The target, a rhodanese-related sulfurtransferase from Paenibacillaceae: MELIKWLENYYSSNCDGDWEHGYGITICTIDNPGWSIKVNLRETPLENKRPFQKYVVERTENDWVHCRLKDGCFEAFGGPKNLNEILEFFKQWAES

The starting design, a 63-residue minibinder: QPRITLEELVQRVLARAGGEIPTAAALIRILSEELEDESYGDGRHDMILAAYAEVRRRLRAAQ

Folding the sequences together gives this model.
């Protein structure tokens, strides 16, 4: 399944009339340049899913990823070309 | 217990940077570490982004 389609299905499967209005998913850019991603896991099947191993990789100044769980959220940041890597990491954890 | 404020977080990060401009990855790592003992619920990500932008602004202004 294409990664973007997977994310669409994940989002839509958690929509219950409340979650997507109060929580949801945020993907935005940061100015050095890069990406930030937040997936709220509260009230989803992933809320208490464990184990989760923090994923921190710094290959170059523009090729890096920082993924963790904290405060009920999947929280990630990365370089300008690391969006796919972040989303693939989230998918692999969610399906494990 | 009072939560760390945006200004306090910015100051801690600037102190750890030691006057050099950190990479984006290093700055995010430092910010994440400084908030390890705090719980912000949904506000954590926004606090990191706000501090990230402010630290970068101050370091650029000092150049």

The site lay mostly on the target's β-strands, where Ile30, Trp64, His66 and Phe77 offered surfaces for packing among charged residues such as Lys38, Glu58, Arg68, Lys70 and Glu75. Target loops added Asp31, Asn32, Glu61 and Asp71. The binder met this surface mainly with its second and third helices and the loop between them.

All structures and binding effects here were predicted by computation, and none was measured. Each candidate was made by mutating the incumbent, the best binder design so far.

## Candidate 1: T23Y, D42Q, L49G

The binder's Thr23 rested on target Glu61, and its Leu49 grazed the area around target Phe77. Its loop residue Asp42 met target Tyr23, Lys38 and Asn40 and formed a salt bridge with Arg42.

Computed binding went down sharply, and the binder could not be placed reliably. Losing the aspartate's charge may have hurt, as may putting a flexible glycine in helix 3.

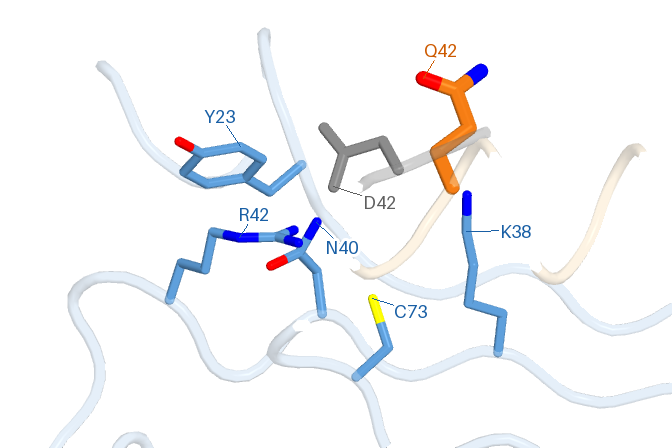
D42Q laid onto the earlier pose, with the old side chain gray, the new one orange, and target Tyr23, Lys38, Asn40 and Arg42 blue. The close-ups each come from a single predicted structure, whose polar contacts are dashed; the text goes by what most predictions agree on, which may be fewer bonds.

## Candidate 2: I28V, S32Y, L49A

In binder helix 2, Ile28 nestled against target Trp64, His66 and Phe77, while Ser32 hydrogen-bonded to target Arg68. Binder Leu49 made only glancing contact.

This candidate ranked worse. Val28 kept the same partners, and Tyr32 reached target Arg68, Glu75 and Phe77, but binder Glu36 lost its links to target Arg68 and Lys70. The bulky tyrosine may have displaced them.

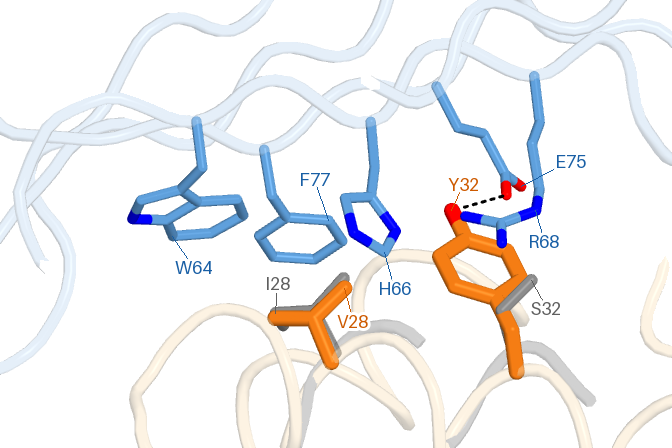
I28V and S32Y with target Trp64, His66, Arg68, Glu75 and Phe77.

## Candidate 3: S32I, D46E

Binder Ser32 had its hydrogen bond to target Arg68, whereas Asp46, in helix 3, had no steady partner.

Computed binding was essentially unchanged, so the incumbent stayed. Ile32 lay against target His66, Arg68 and Phe77, and Glu46 paired with target Lys38. Contacts lost by binder Gly41, Asp42 and Arg44 may have offset these gains.

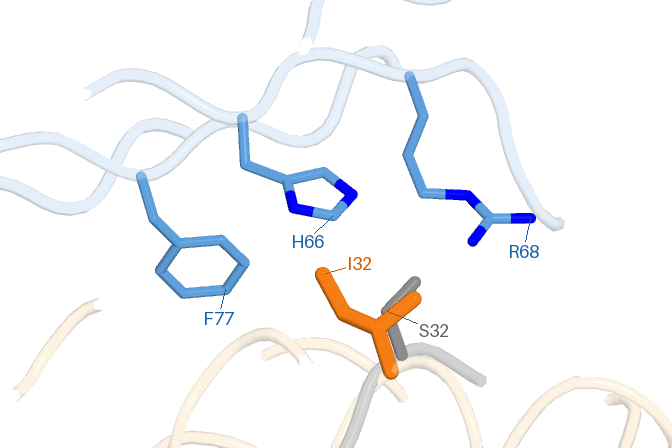
S32I with target His66, Arg68 and Phe77.

## Candidate 4: R44I, R56S

Both arginines sat in binder helix 3. Arg44 touched target Lys70 and paired with Glu75, close to the target's like-charged Arg68. Arg56 paired with target Asp31 and leaned on Asn32.

The result was a far poorer predicted binder. Ile44 retained only target Lys70, and Ser56 hardly reached the target. Giving up the salt bridges with little in return was a plausible cause.

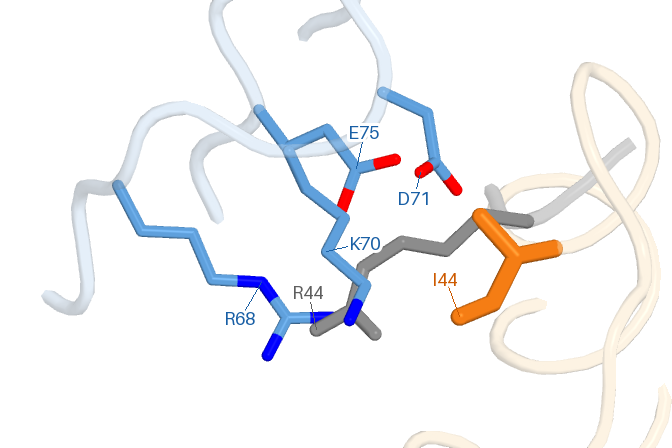
R44I with target Arg68, Lys70, Asp71 and Glu75.

## Candidate 5: D42Q, R44Y, I48F

Binder Asp42 made polar links to target Lys38, Asn40 and Arg42. In helix 3, Arg44 paired with target Glu75, and Ile48 touched target Phe77.

Together the mutations were predicted to weaken binding greatly. Gln42 kept only target Tyr23, Tyr44 lay on target Lys70 and Glu75, and Phe48 met target Arg68 and Phe77. Aromatic packing apparently did not repay the lost salt bridges, including binder Glu36's to target Arg68.

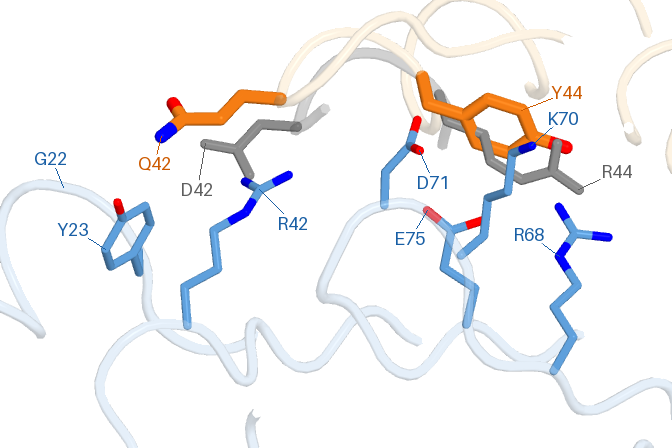
D42Q and R44Y with target Tyr23, Arg42, Lys70 and Glu75.

## Candidate 6: R44S, R56Y

The binder's Arg44 and Arg56 held salt bridges to target Glu75 and Asp31, respectively.

Computed binding went up, making this the incumbent. Ser44 touched target Lys70 and hydrogen-bonded to Asp71, Tyr56 both packed against and hydrogen-bonded to target Asn32, and binder His45 gained target Glu75. Relief of repulsion from target Arg68 may have helped, but candidate 4 removed that charge too, so the new contacts probably mattered.

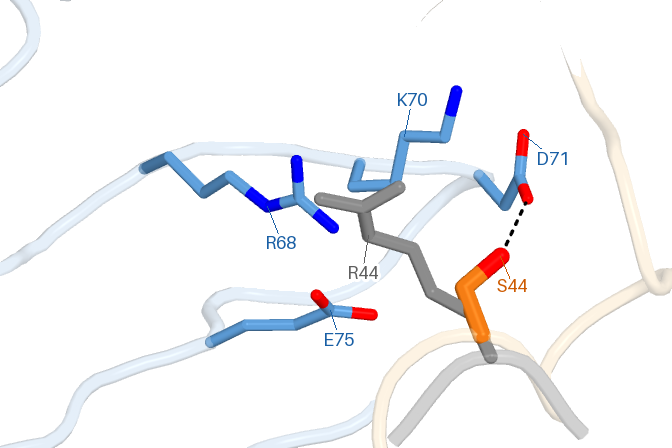
R44S with target Arg68, Lys70, Asp71 and Glu75.

## Candidate 7: S32I, E36D, D46E

In the new incumbent, Ser32 hydrogen-bonded to target His66 and Arg68, Glu36 had a backbone hydrogen bond with target Lys70, and Asp46 now paired with target Lys38.

The candidate ranked better, and all three mutations were carried forward. Ile32 covered target His66 and Arg68, Asp36 formed salt bridges with target Arg68 and Lys70, and Glu46 kept target Lys38. The shorter acid may have suited that basic patch, though the background had changed since candidate 3, so E36D was not isolated.

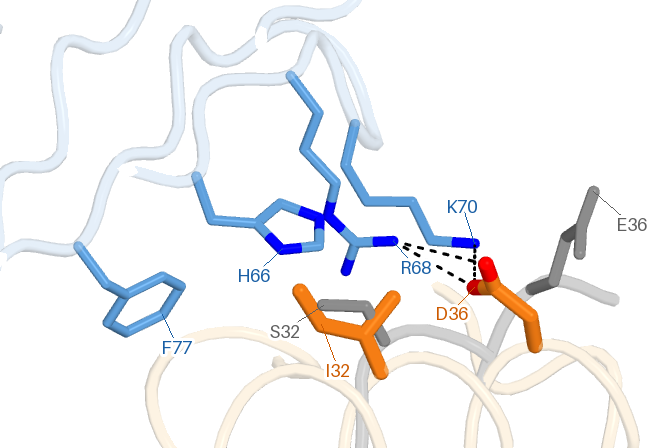
S32I and E36D with target His66, Arg68, Lys70 and Phe77.

## Candidate 8: P2R, S44I

Pro2, near the binder's N-terminus, had no lasting target contact, and binder Ser44 now only brushed target Arg68, Lys70 and Glu75.

This was a poorer predicted binder. Arg2 found no partner, Ile44 settled on target Lys70, and backbone hydrogen bonds appeared nearby. The contacts did not explain the decline.

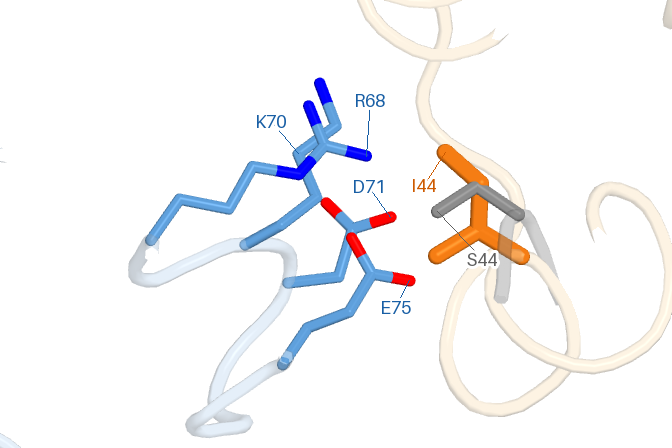
S44I with target Arg68, Lys70, Asp71 and Glu75.

## Candidate 9: A25I, I28F, R29K

Along binder helix 2, Ala25 sat against target Glu58 and Trp64, Ile28 met target Trp64, His66 and Phe77, and Arg29 paired with target Glu58.

Computed binding fell steeply, leaving no trustworthy pose. Larger side chains at 25 and 28 may have crowded a closely fitting helix face.

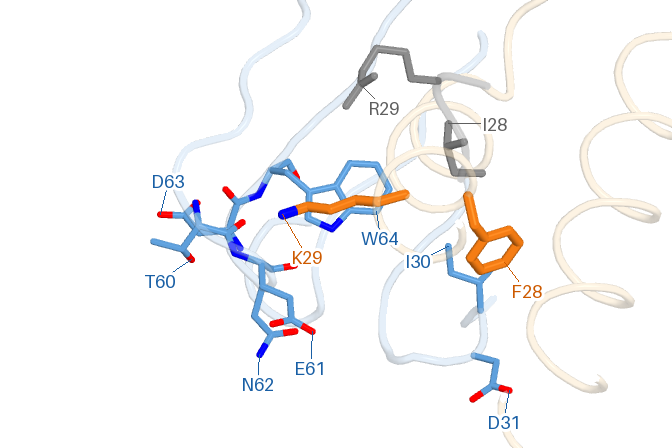
R29K and I28F laid onto the earlier pose, with target Ile30, Asp31, Glu61 and Trp64.

## Candidate 10: I28L, E46Q

Binder Ile28 touched the target's aromatic cluster of Trp64, His66 and Phe77, while binder Glu46 paired with target Lys38.

The pair ranked far worse. Leu28 lost target His66, and neutral Gln46 had no steady partner. Both changes look conservative, but altered branching, lost charge or both probably mattered.

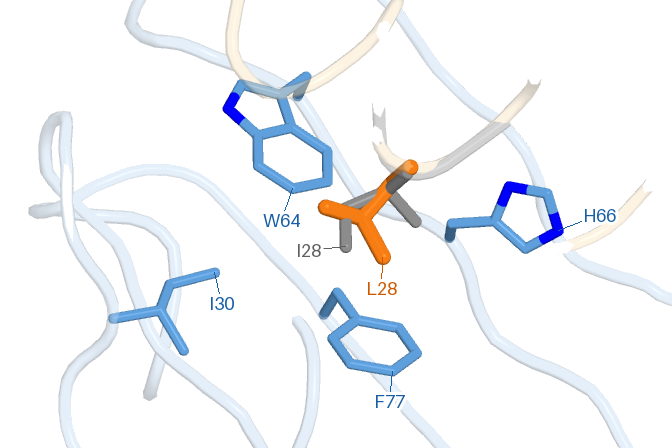
I28L with target Ile30, Trp64, His66 and Phe77.

## Candidate 11: A24R, A25P, H45E

Both binder alanines lay against target Trp64. In helix 3, His45 contacted target Lys38 and Phe77 and hydrogen-bonded to Glu75.

Predicted binding weakened greatly. Arg24 turned to target Asn32 and Pro33, Pro25 added target Glu61, and Glu45 traded target Glu75 for Ser36. The binder's Tyr52 and Tyr56 also lost hydrogen bonds, suggesting a disturbance that spread along the interface.

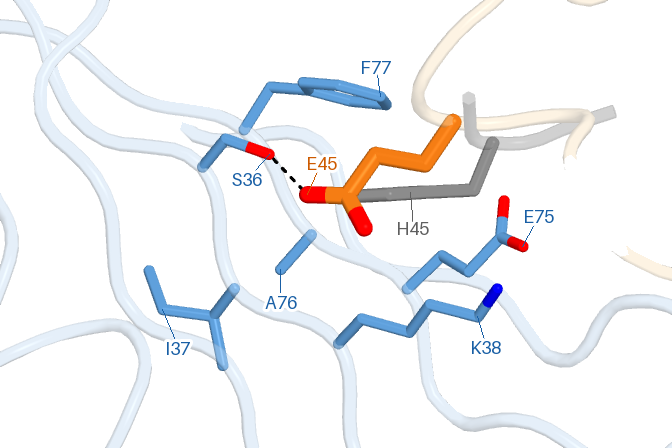
H45E with target Ser36, Lys38, Glu75 and Phe77.

## Candidate 12: G18R, S44I

Gly18, in a binder loop, had no regular target contact, and binder Ser44 skimmed target Arg68, Lys70 and Glu75.

The ranking hardly moved, and the incumbent stayed. Arg18 remained unengaged, while Ile44 again met target Lys70. New hydrogen bonds nearby brought no evident net benefit.

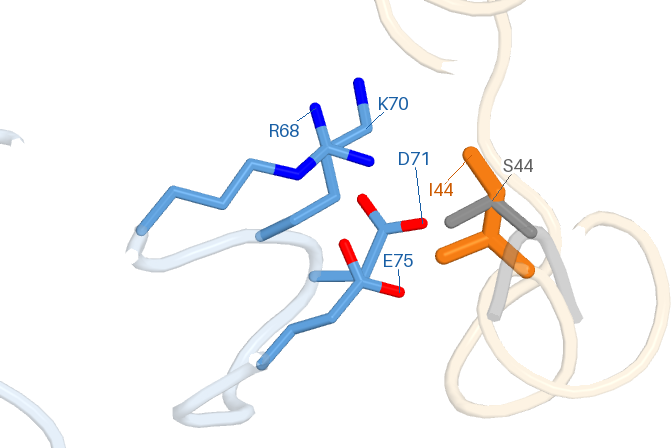
S44I beside target Arg68, Lys70, Asp71 and Glu75.

## Candidate 13: A25K, L49V, R60S

Binder Ala25 adjoined target Glu58 and Trp64. In helix 3, Leu49 lightly touched target Ile30, Ser36 and Phe77, and Arg60 paired with target Asp31 and hydrogen-bonded to Asn32.

This far poorer predicted binder had no dependable placement. Lysine may have been too large for position 25, and serine could not replace the arginine's salt bridge.

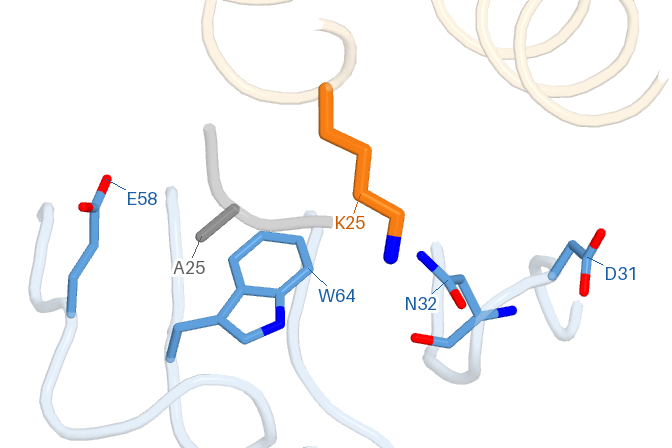
A25K laid onto the earlier pose, with target Asp31, Asn32, Glu58 and Trp64.

## Candidate 14: I28Q, H45W, Y56D

The binder's Ile28 occupied the target's aromatic cluster, its His45 met target Lys38, Glu75 and Phe77, and its Tyr56 hydrogen-bonded to target Asn32.

Computed binding dropped a long way, and the pose became uncertain. Possible causes included a polar group in the cluster, excess bulk at 45 and an acid near target Asp31.

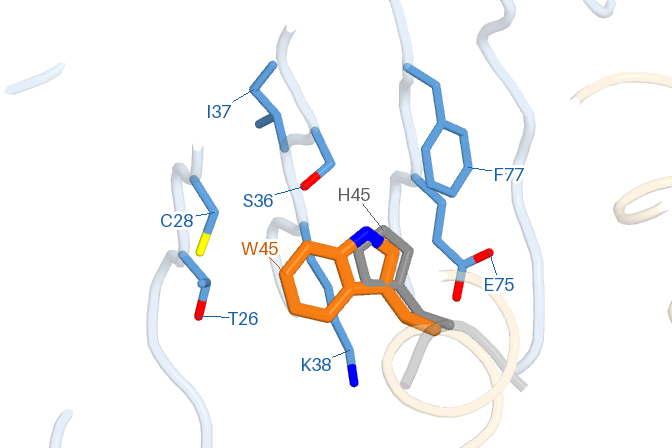
H45W with target Ser36, Lys38, Glu75 and Phe77.

## Candidate 15: T23H, E46W, R60W

Binder Thr23 touched target Glu61, while binder Glu46 and Arg60 formed salt bridges with target Lys38 and Asp31, respectively.

The candidate ranked far worse, with no clear docking arrangement. Replacing complementary charges with large neutral rings was a likely contributor.

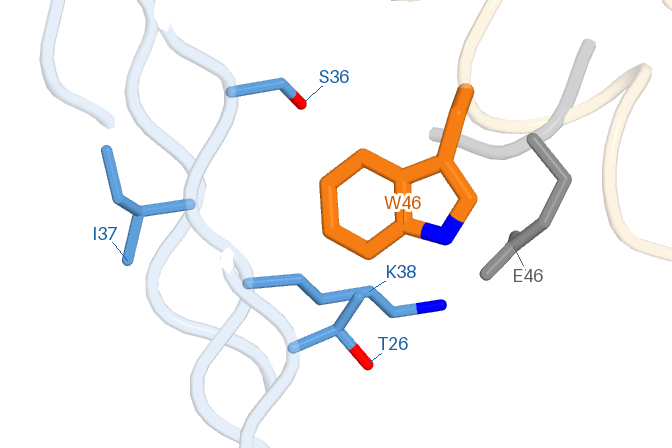
E46W with target Thr26, Ser36, Ile37 and Lys38.

## Candidate 16: A17V, D37A, S44I

Neither Ala17 in binder helix 1 nor Asp37 in helix 2 steadily touched the target. Binder Ser44 just reached target Arg68, Lys70 and Glu75.

These mutations were predicted to strengthen binding, and the candidate became the incumbent. Ile44 rested on target Lys70, Val17 and Ala37 found no partners, and binder Asp42 lost its salt bridge to target Arg42. Since S44I had also accompanied a decline and a tie, its companions may have helped, perhaps by stabilizing the helices. The contacts alone gave no explanation.

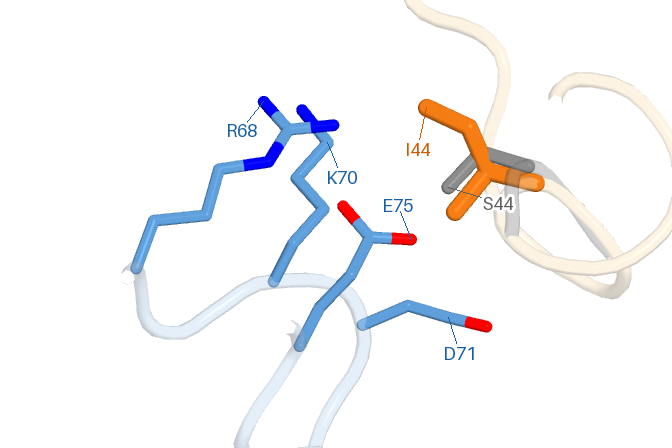
S44I among target Arg68, Lys70, Asp71 and Glu75.

## Candidate 17: I28M, I48S, R60P

The binder's Ile28 and Ile48 both met the target's aromatic cluster, sharing Phe77, and binder Arg60 paired with target Asp31.

Computed binding went down heavily, and no reliable complex emerged. Serine probably sacrificed hydrophobic packing, while proline removed a charge and may have disrupted the end of helix 3.

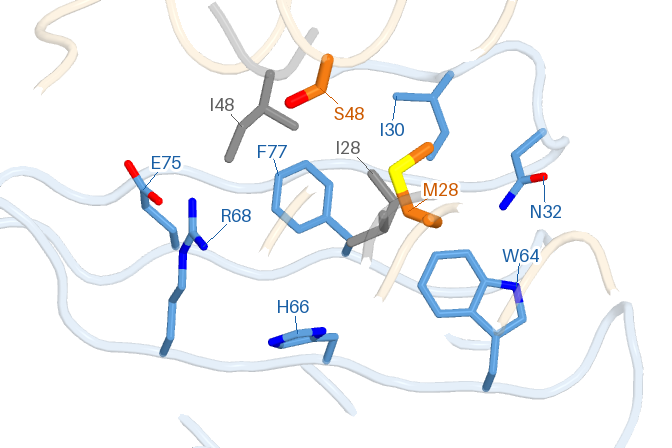
I28M and I48S with target Ile30, Trp64, His66 and Phe77.

## Candidate 18: A25I, G43S, Y56L

Binder Ala25 fitted against target Glu58 and Trp64, Gly43 in the binder's loop grazed target Asp71, and binder Tyr56 engaged target Asn32.

The outcome was a much poorer predicted binder whose position was unresolved. Crowding at 25 was again plausible, as was the loss of loop flexibility or of the tyrosine's hydrogen bond.

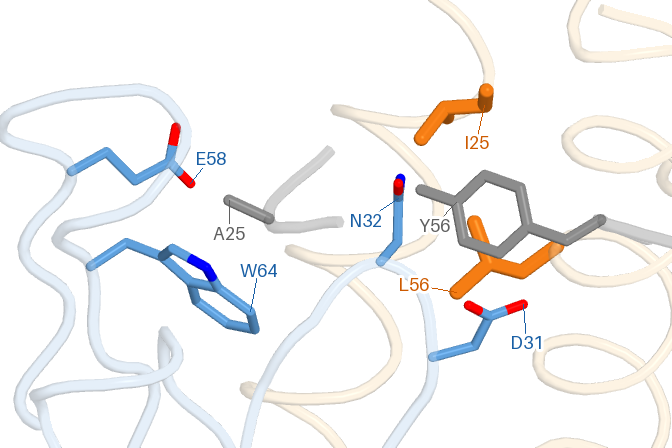
A25I and Y56L laid onto the earlier pose, with target Asp31, Asn32, Glu58 and Trp64.

## Candidate 19: I28M, E46H

Binder Ile28 contacted target Trp64, His66 and Phe77, and binder Glu46 held its salt bridge to target Lys38.

This candidate ranked far worse. Met28 missed target His66, His46 had no steady contact, and binder Asp36 lost its bridge to target Lys70. The echo of candidate 10 suggested that shape at 28, charge at 46 or both were important.

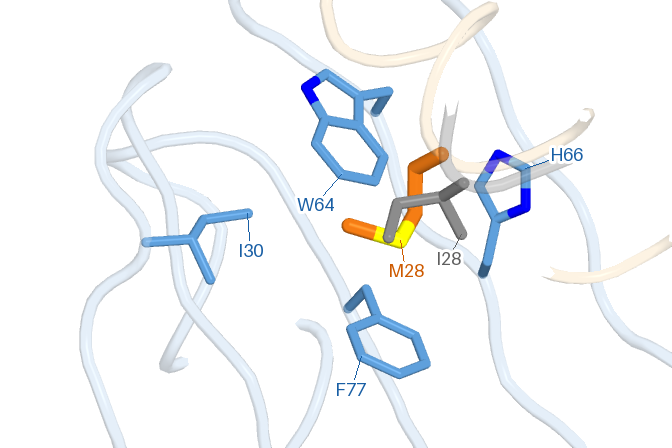
I28M with target Ile30, Trp64, His66 and Phe77.

## The design and its interface

Candidate 16 was the best overall: QPRITLEELVQRVLARVGGEIPTAAALIRILIEELDAESYGDGIHEMILAAYAEVYRRLRAAQ

It carried A17V, S32I, E36D, D37A, R44I, D46E and R56Y, ranked far better than the start, and had a confidently predicted interface.

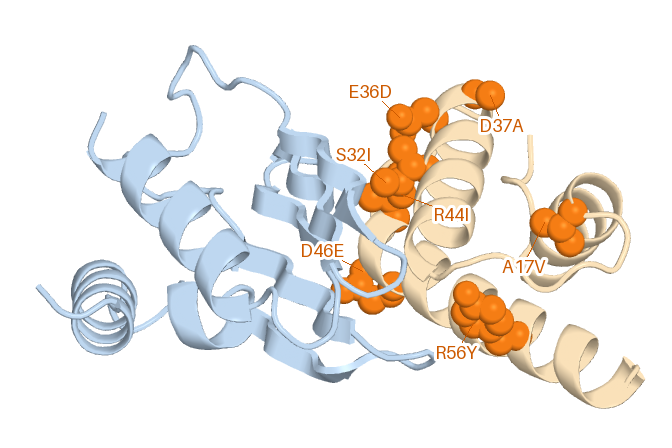
The whole final complex, with the target pale blue, the binder pale orange and side chains that differ from the start as orange spheres.

Because mutations always came in groups, preferences at single positions remain inferences. On binder helix 2, the predictions favored small alanines at 24 and 25 against target Trp64, isoleucine at 28 in the aromatic cluster, and isoleucine at 32 over target His66 and Arg68. On helix 3, Ile48 and Tyr52 extended this packing to target Phe77 and Ile30, although Tyr52 was never varied.

Around that core, the predictions favored complementary charges: binder Arg29 with target Glu58, Asp36 with target Arg68 and Lys70, Glu46 with target Lys38, and Arg60 with target Asp31. They also favored side chains that both pack and hydrogen-bond, namely binder His45 at target Glu75 and Tyr56 at target Asn32. Binder position 44 accepted serine or isoleucine, depending on the accompanying mutations.

The changes to avoid, by these predictions, were enlarging the binder's Ala25, reshaping Ile28 or Ile48, shrinking Leu49, replacing His45, putting serine, aspartate or leucine at 56, and removing the charge at 42, 46 or 60.